User: The target is hemerythrin from Comamonadaceae.

Target sequence: MAHQSLQIIRDEHKTLAAMLRALGRMIDRGPGDEPERYFDVMRATLFYIDEFPERQHHPKESLLLFPQLLRVAPQCQEVLQRLEKDHAGSERAVRELQHLLLGWELVGDSRRQTFEDAARHYLDLYLRHMQLEDAEVLPLAEQVLSDADWRALDAAFATNCDPLSGKYPRDPVYDRLFTRIARDAASH

Starting nanobody, numbered sequentially like the target: QVQLVEYGGGSVQAGGYLRLSCVASGSTVSNLYMGWYRQAPGKERELVASILLDGSTYYADSVKGRFTISRDNAKNTVYLQMNSLKPEDTAVYYCAALDSDPGVKFYWGQGTQVTVSS

Here is the predicted structure of the unmutated complex.
């Protein structure tokens, strides 16, 4: 692989997929004997998803990668529009999950099933979204984008500070969050 | 450091038109990948149009053929011309930018309301 941004995107997808699957296992196990820790980790995970993939990763795809690709491979328009709708829906869904989690914590277990159903649905859709992007969009981009396109993408993605991947300059704001998520996702 | 301010929102009847402008400061629009998003009450924010540094454009299916994004380097401004407006176009419209320079950051404007009455 000759393109830094392509490797960054794939690494971020791999990390997010691992985290989403770990979240699914936590949901299956439930809070156990440590409900406060369970809610803390869930809040931290949803905050990370809202702050990094939704606010940092997706705009670079939507404003740069997808338009670049559409310019030289217009046949991909339907796939790219599907993925952009997924980005918009994902942002709303993660914020709805934050609301539902708060409802379970504050109101009680009568709200648990609603949160868990929504969370499982979100995890499945997001994993399928990344699979579609990895299978159809990234290989096409590698095939058809110009050197100038790749220089722009590489510059844009070189500033990503994903605390979970650990490959780029870390954002100190997320350092405590990264440590907590990585420890609990690996343990559980 | 980049600031984006939207102008041109307002109320119009269906079939009408509006032109939104997004004035940039702190960088030149010739160095920005720019786009327009919108968010209707109770709905997801969606990308409406974007423009690359070379002038290539993208449009959402819902607005294609009706909306046009353009850049005016002399005024440091990006426009969204909205024709044949429908009530479904009612939303807050946000200008967004991604700076092409090293240290790339994503910026939002504060938004402008567009209301299309039937």
């Amino acid at each position: 692989m000759a393109h830094q941004s392509l490797q960054i995107i794939r690494d971020e997808h791999k990390t997010l997929a691992a985290m989403l699957r770990a979240l699914g296992r936590m949901i299956d196990r439930g809070p156990g004997d440590e409900p406060e820790r369970y809610f803390d980790v869930m809040r931290a995970t949803l905050f990370y998803i809202d702050e990094f993939p939704e606010r940092q990763h997706h705009p670079k795809e939507s404003l740069l990668l997808f338009p670049q690709l559409l310019r030289v491979a217009p046949q991909c328009q339907e796939v790219l529009q599907r993925l952009e709708k997924d980005h918009a829906g994902s942002e709303r869904a993660v914020r709805e999950l934050q609301h539902l989690l708060l409802g379970w914590e504050l109101v009680g277990d009568s709200r648990r099933q609603t949160f868990e159903d929504a969370a499982r649905h979100y995890l499945d859709l997001y994993l399928r979204h990344m699979q579609l992007e990895d299978a159809e969009v990234l290989p096409l981009a590698e095939q058809v984008l110009s050197d100038a396109d790749w220089r722009a993408l590489d510059a844009a993605f070189a500033t990503n500070c994903d605390p979970l991947s650990g490959k780029y300059p870390r954002d100190p704001v997320y350092d405590r969050l990264f440590t907590r998520i990585a420890r609990d996702a690996a343990s559980h | 450091q980049v600031q984006l301010v939207e102008y041109g929102g307002g109320s119009v009847q269906a079939g009408g038109y509006l032109r939104l402008s997004c004035v940039a400061s702190g960088s030149t629009v010739s160095n920005l990948y720019m786009g327009w998003y919108r968010q209707a009450p109770g709905k997801e924010r969606e990308l409406v149009a974007s423009i690359l540094l070379d002038g290539s454009t993208y449009y959402a299916d819902s607005v294609k053929g009706r909306f046009t994004i353009s850049r005016d380097n002399a005024k440091n401004t990006v426009y969204l011309q909205m024709n044949s407006l429908k009530p479904e176009d009612t939303a807050v419209y946000y200008c967004a930018a991604l700076d092409s320079d090293p240290g790339v950051k994503f910026y939002w404007g504060q938004g402008t309301q567009v209301t299309v009455s039937s």

All structures and binding effects here are computed predictions rather than experimental measurements.

Which is predicted to bind more tightly, the L52Y+Y58T candidate or the starting nanobody?

Model: The starting nanobody, by far. In its CDR2, L52 rests against target L64, P67 and Q68, and Y58 against P67 and L70. The candidate has no reliable pose. Enlarging one side chain while shrinking the other may spoil the fit around P67.

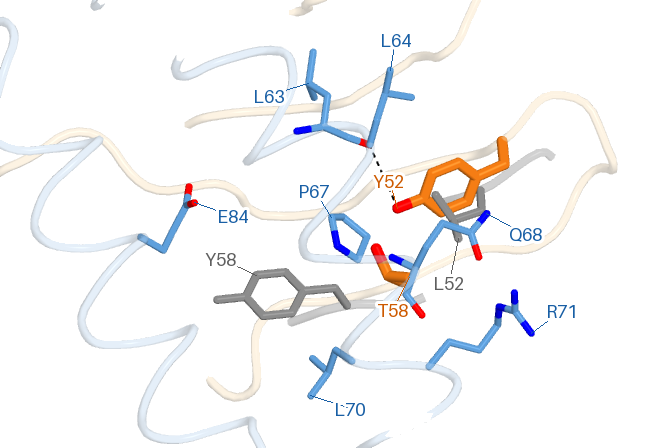
L52Y+Y58T near target L64, P67 and L70, with old side chains gray, new ones orange and target residues blue. Each close-up shows one of several predicted models, with close polar atoms joined by dashes; the text counts only contacts that most of the models share.

User: Say whether D54Q+S56W+A96I+G103N raises predicted binding.

Model: It lowers it sharply, leaving the pose uncertain. Binder D54 forms a salt bridge with target R71, which neutral glutamine cannot keep, and tryptophan may crowd S56's spot beside that arginine. The CDR3 residues A96 and G103 only graze the target.

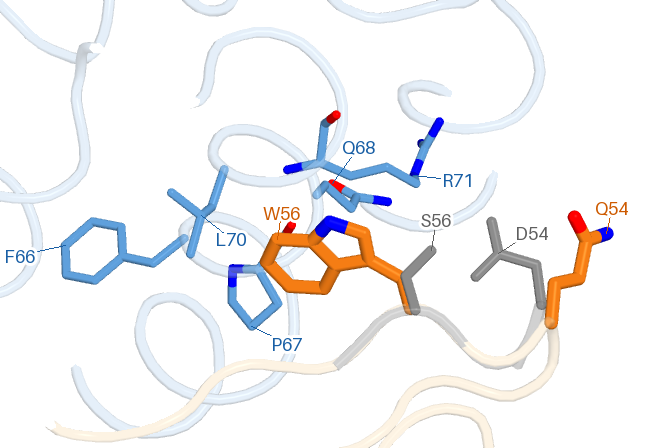
S56W and D54Q overlaid on the earlier pose, near target P67 and R71.

User: Is N31T+S100T expected to bind worse than the starting design?

Model: No, better, and it becomes the current lead. Binder S100 only brushes target A155, whereas T100 packs against A156, plausibly helped by its added methyl group. Position 31 in CDR1 makes no lasting contact either way. Elsewhere, binder V104 gains contact with target T159 and Y58 hydrogen-bonds to Q81, though a few packing contacts disappear.

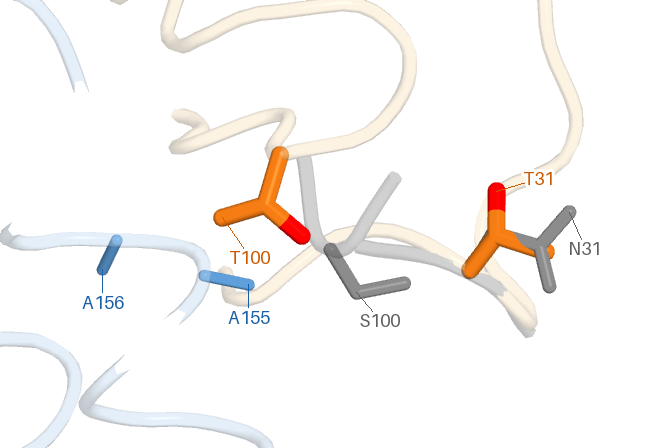
S100T and N31T, with target A155 and A156.

User: Tell me plainly whether Y33I+L52M+S56L+Y58P helps or harms modelled binding.

Model: It harms it badly, and no dependable pose emerges. The mutations replace binder residues covering target L64, P67, L70 and R71. Two aromatic rings go, along with Y58's hydrogen bond, and proline may distort the strand.

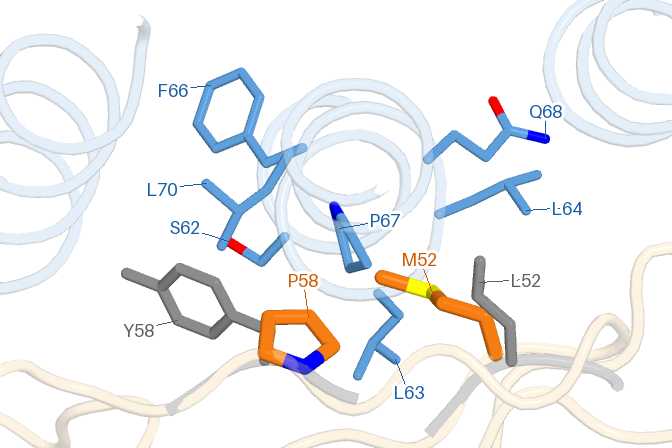
L52M and Y58P overlaid on the earlier pose, near target L64, P67 and L70.

User: Can you tell me whether Y58F+F106Y damages the predicted interface?

Model: No, predicted binding improves greatly, making this the current lead. Without its hydroxyl, binder residue 58 gives up the hydrogen bond to target Q81 and contact with L70, but nestles among F66, P67, L80, Q81 and E84. That partly nonpolar patch seems to suit a plain ring.

In CDR3, Y106 keeps phenylalanine's packing against target Q56, P59 and K60 and adds a hydrogen bond to Q56's backbone. Binder S50 gains one to the backbone of target S62, while D61 loses its bonds to Q81. Either mutation could account for the gain.

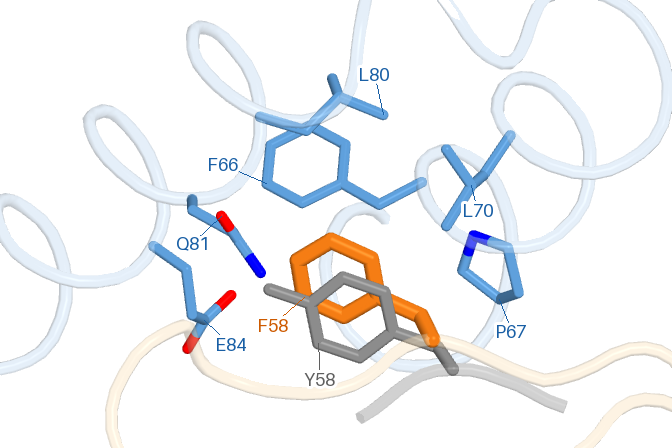
Y58F among target F66, P67, L70, L80, Q81 and E84.

User: Which should bind more tightly in the model, S50F+S56T or the current lead?

Model: The lead, by a wide margin; the candidate cannot be placed with confidence. Binder S50 lies against target L63 and bonds to S62's backbone. Phenylalanine cannot make that side-chain bond and is probably too bulky. S56T also adds a branch beside target R71.

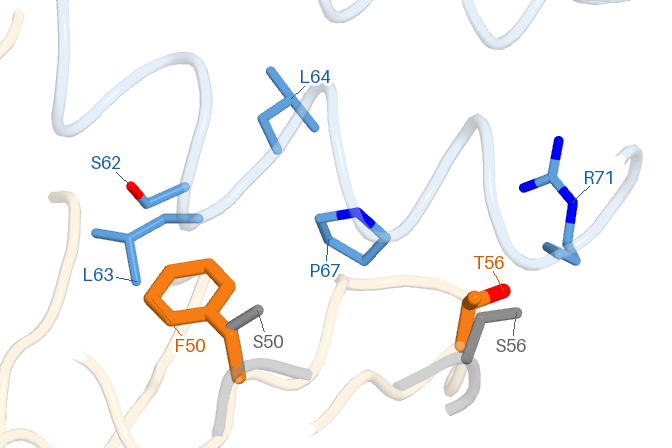
S50F and S56T overlaid on the earlier pose, near target S62, L63 and R71.

User: Does Y33K+G103D+V104L+Y106M raise computed binding?

Model: It falls steeply, with no trustworthy pose. Y33K puts a charge where the binder covers the nonpolar target L64, and Y106M removes the ring and hydroxyl that engage Q56. The other mutations alter the CDR3 stretch facing target T159, so the cause is unresolved.

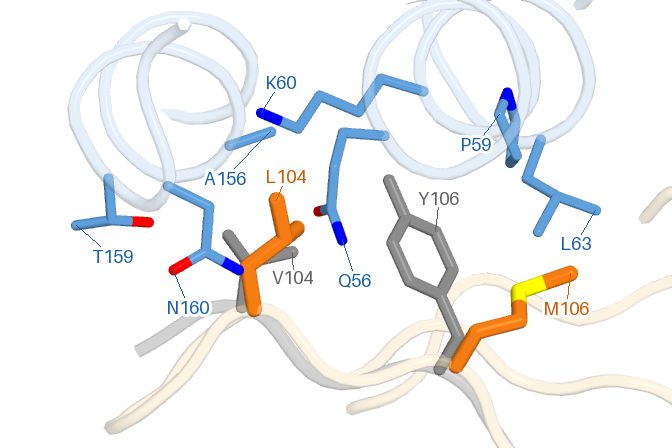
V104L and Y106M overlaid on the earlier pose, near target Q56, P59, A156 and T159.

User: Is L52I+S56D+Y59I+V104L predicted to be worse than the current lead?

Model: Yes, much worse, and its pose is unclear. In the lead, binder V104 fits against target A156, T159 and N160, where leucine may be too long. Aspartate might have suited target R71, and binder Y59 bonds to Q81 through its backbone, so those contacts offer no clear explanation.

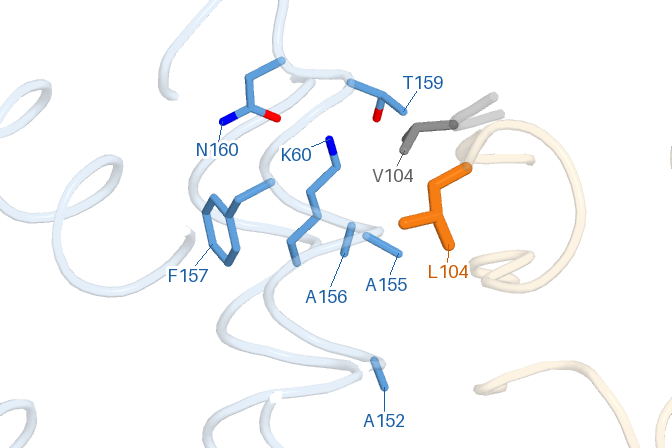
V104L beside target A156, T159 and N160.

User: Does Y33M+F58M+L98G+T100N help or harm in the predictions?

Model: It harms binding severely, and the placement is unreliable. The binder loses its rings at target L64 and the F66 patch, its leucine against K60, and its threonine against A155 and A156. Lost packing is a plausible cause.

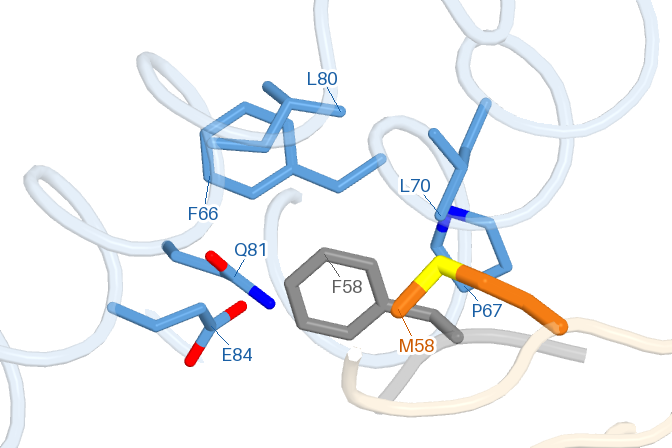
F58M near target F66, P67 and L80.

User: Would F58Y+A97L+L98D+V104E damage the modelled interface?

Model: Yes, predicted binding suffers heavily, with no convincing pose. Earlier designs dock with Y58, so suspicion falls more on the rest. Binder positions 98 and 104 swap nonpolar packing groups for acids that are costly to bury, even with target K60 nearby, and A97L adds bulk near target L63.

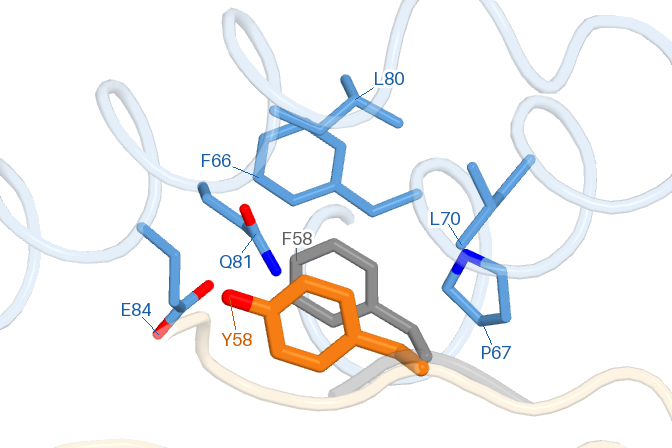
F58Y overlaid on the earlier pose, near target F66, P67 and Q81.

User: Compare L52I+V104M with the current lead: which has the tighter predicted binding?

Model: The lead, by a long way. Binder I52 retains leucine's partners, target L64, P67 and Q68. M104 reaches target A155 but loses the packing and backbone hydrogen bond with N160, while binder T100 comes off A155 and A156. This suggests that a long side chain at 104 displaces its neighbor, though L52I may contribute.

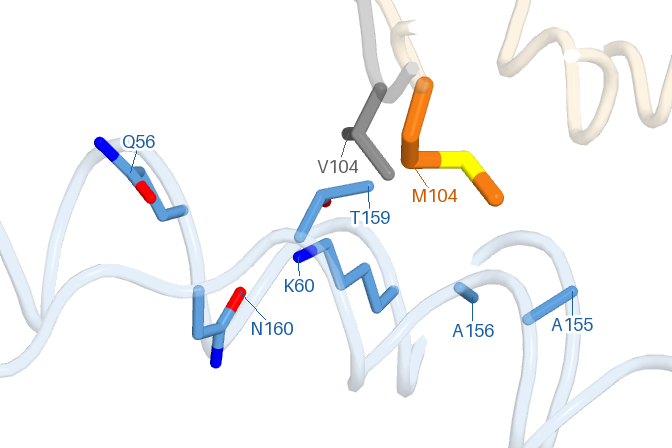
V104M beside target A155, A156, T159 and N160.

User: Say whether Y33F+D54P+L98M+Y106T raises expected binding.

Model: It lowers it greatly, and the pose is undetermined. D54P removes the salt bridge to target R71, and threonine at 106 is probably too short to replace tyrosine along Q56, P59 and K60. The milder swaps facing target L64 and K60 cannot be judged separately.

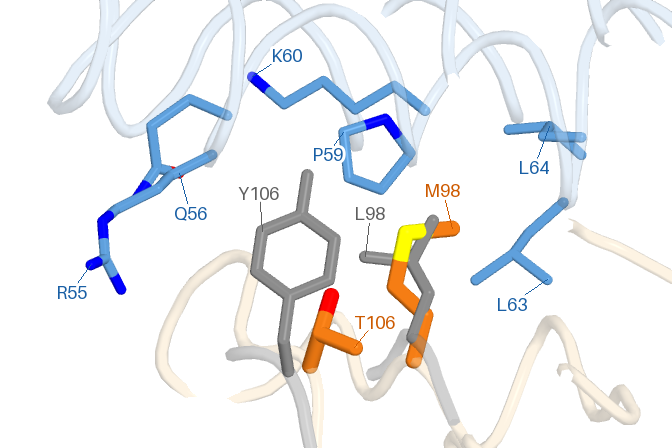
Y106T and L98M overlaid on the earlier pose, near target Q56, P59 and K60.

User: Is F58N+T100I a worse binder in the model than the current lead?

Model: Yes, it is worse. Binder N58 touches only target P67 and L70, giving up F66, L80, Q81 and E84, which supports the value of a ring here. I100 keeps target A156 and trades A155 for A152. Binder hydrogen bonds from G42 to target R92 and from S50 to S62 also vanish, though D61 gains one to Q77.

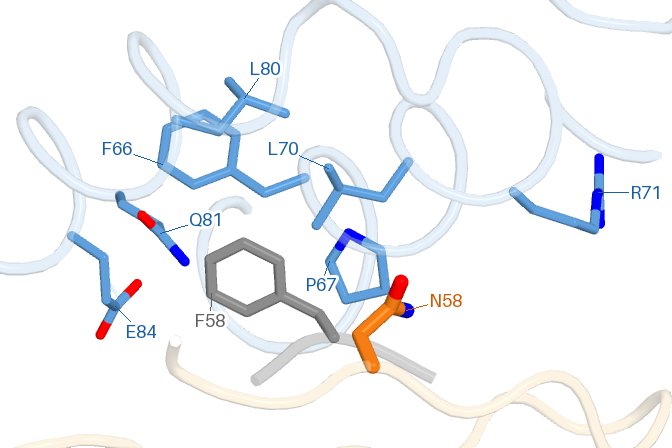
F58N near target F66, P67, L70 and L80.

User: Plainly, is G35D+G103D predicted to help or harm?

Model: To harm, and greatly; no credible pose results. These binder glycines, in CDR1 and CDR3, just skim target L63 and T159 respectively. Aspartate may bring charge and bulk where there is little room, or restrict the backbone.

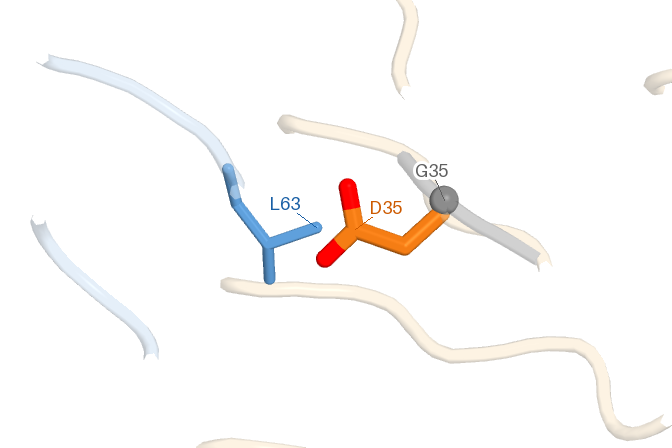
G35D overlaid on the earlier pose, near target L63.

User: Can you say whether L53R+S56A+P102G+V104T damages the computed interface?

Model: No, predicted binding benefits, and this becomes the current lead. Threonine is about valine's size but adds a hydroxyl. In place of valine's packing and its bond to target N160, binder T104 hydrogen-bonds to A156's backbone and to T159, the latter through both side chain and backbone. Binder A56 keeps the contact with target R71, while positions 53 and 102 make no steady contact before or after. T104 is a plausible contributor, but its effect is not isolated.

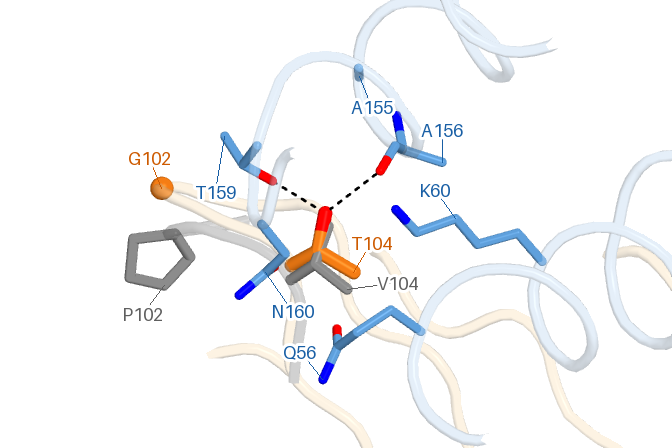
V104T and P102G, with target A156, T159 and N160.

User: Which design is best overall, and what does this target want?

Model: That last candidate, carrying N31T, L53R, S56A, Y58F, S100T, P102G, V104T and F106Y. It has a confidently modelled interface and is predicted to bind far better than the start.

Final sequence: QVQLVEYGGGSVQAGGYLRLSCVASGSTVSTLYMGWYRQAPGKERELVASILRDGATFYADSVKGRFTISRDNAKNTVYLQMNSLKPEDTAVYYCAALDTDGGTKYYWGQGTQVTVSS

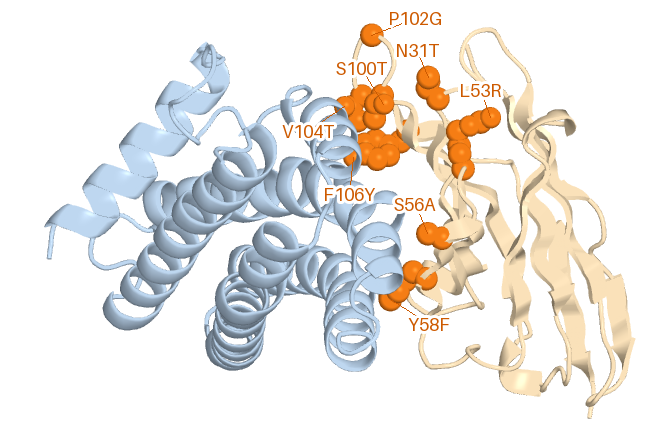
The final complex, with the target pale blue, the binder pale orange and side chains changed from the start as orange spheres.

The predictions favor nonpolar cover for the target's helical surface: binder F58 against F66, P67 and L80, L52 against L64 and P67, and Y33 over L64. They favor small residues at binder 50 and 56, with D54 pairing with target R71. In CDR3, they favor Y106 along target Q56 to K60, L98 against K60, and compact threonines at 100 and 104 near A155 to T159. Framework contacts, including binder R45's salt bridge to target E91, persist but are untested.

Candidates fare worse in the predictions when they lose the ring at 58 or 106, remove the acid at 54, enlarge 50, 56 or 104, or replace the glycines at 35 and 103. Every mutation comes in a combination, so these preferences remain inferences.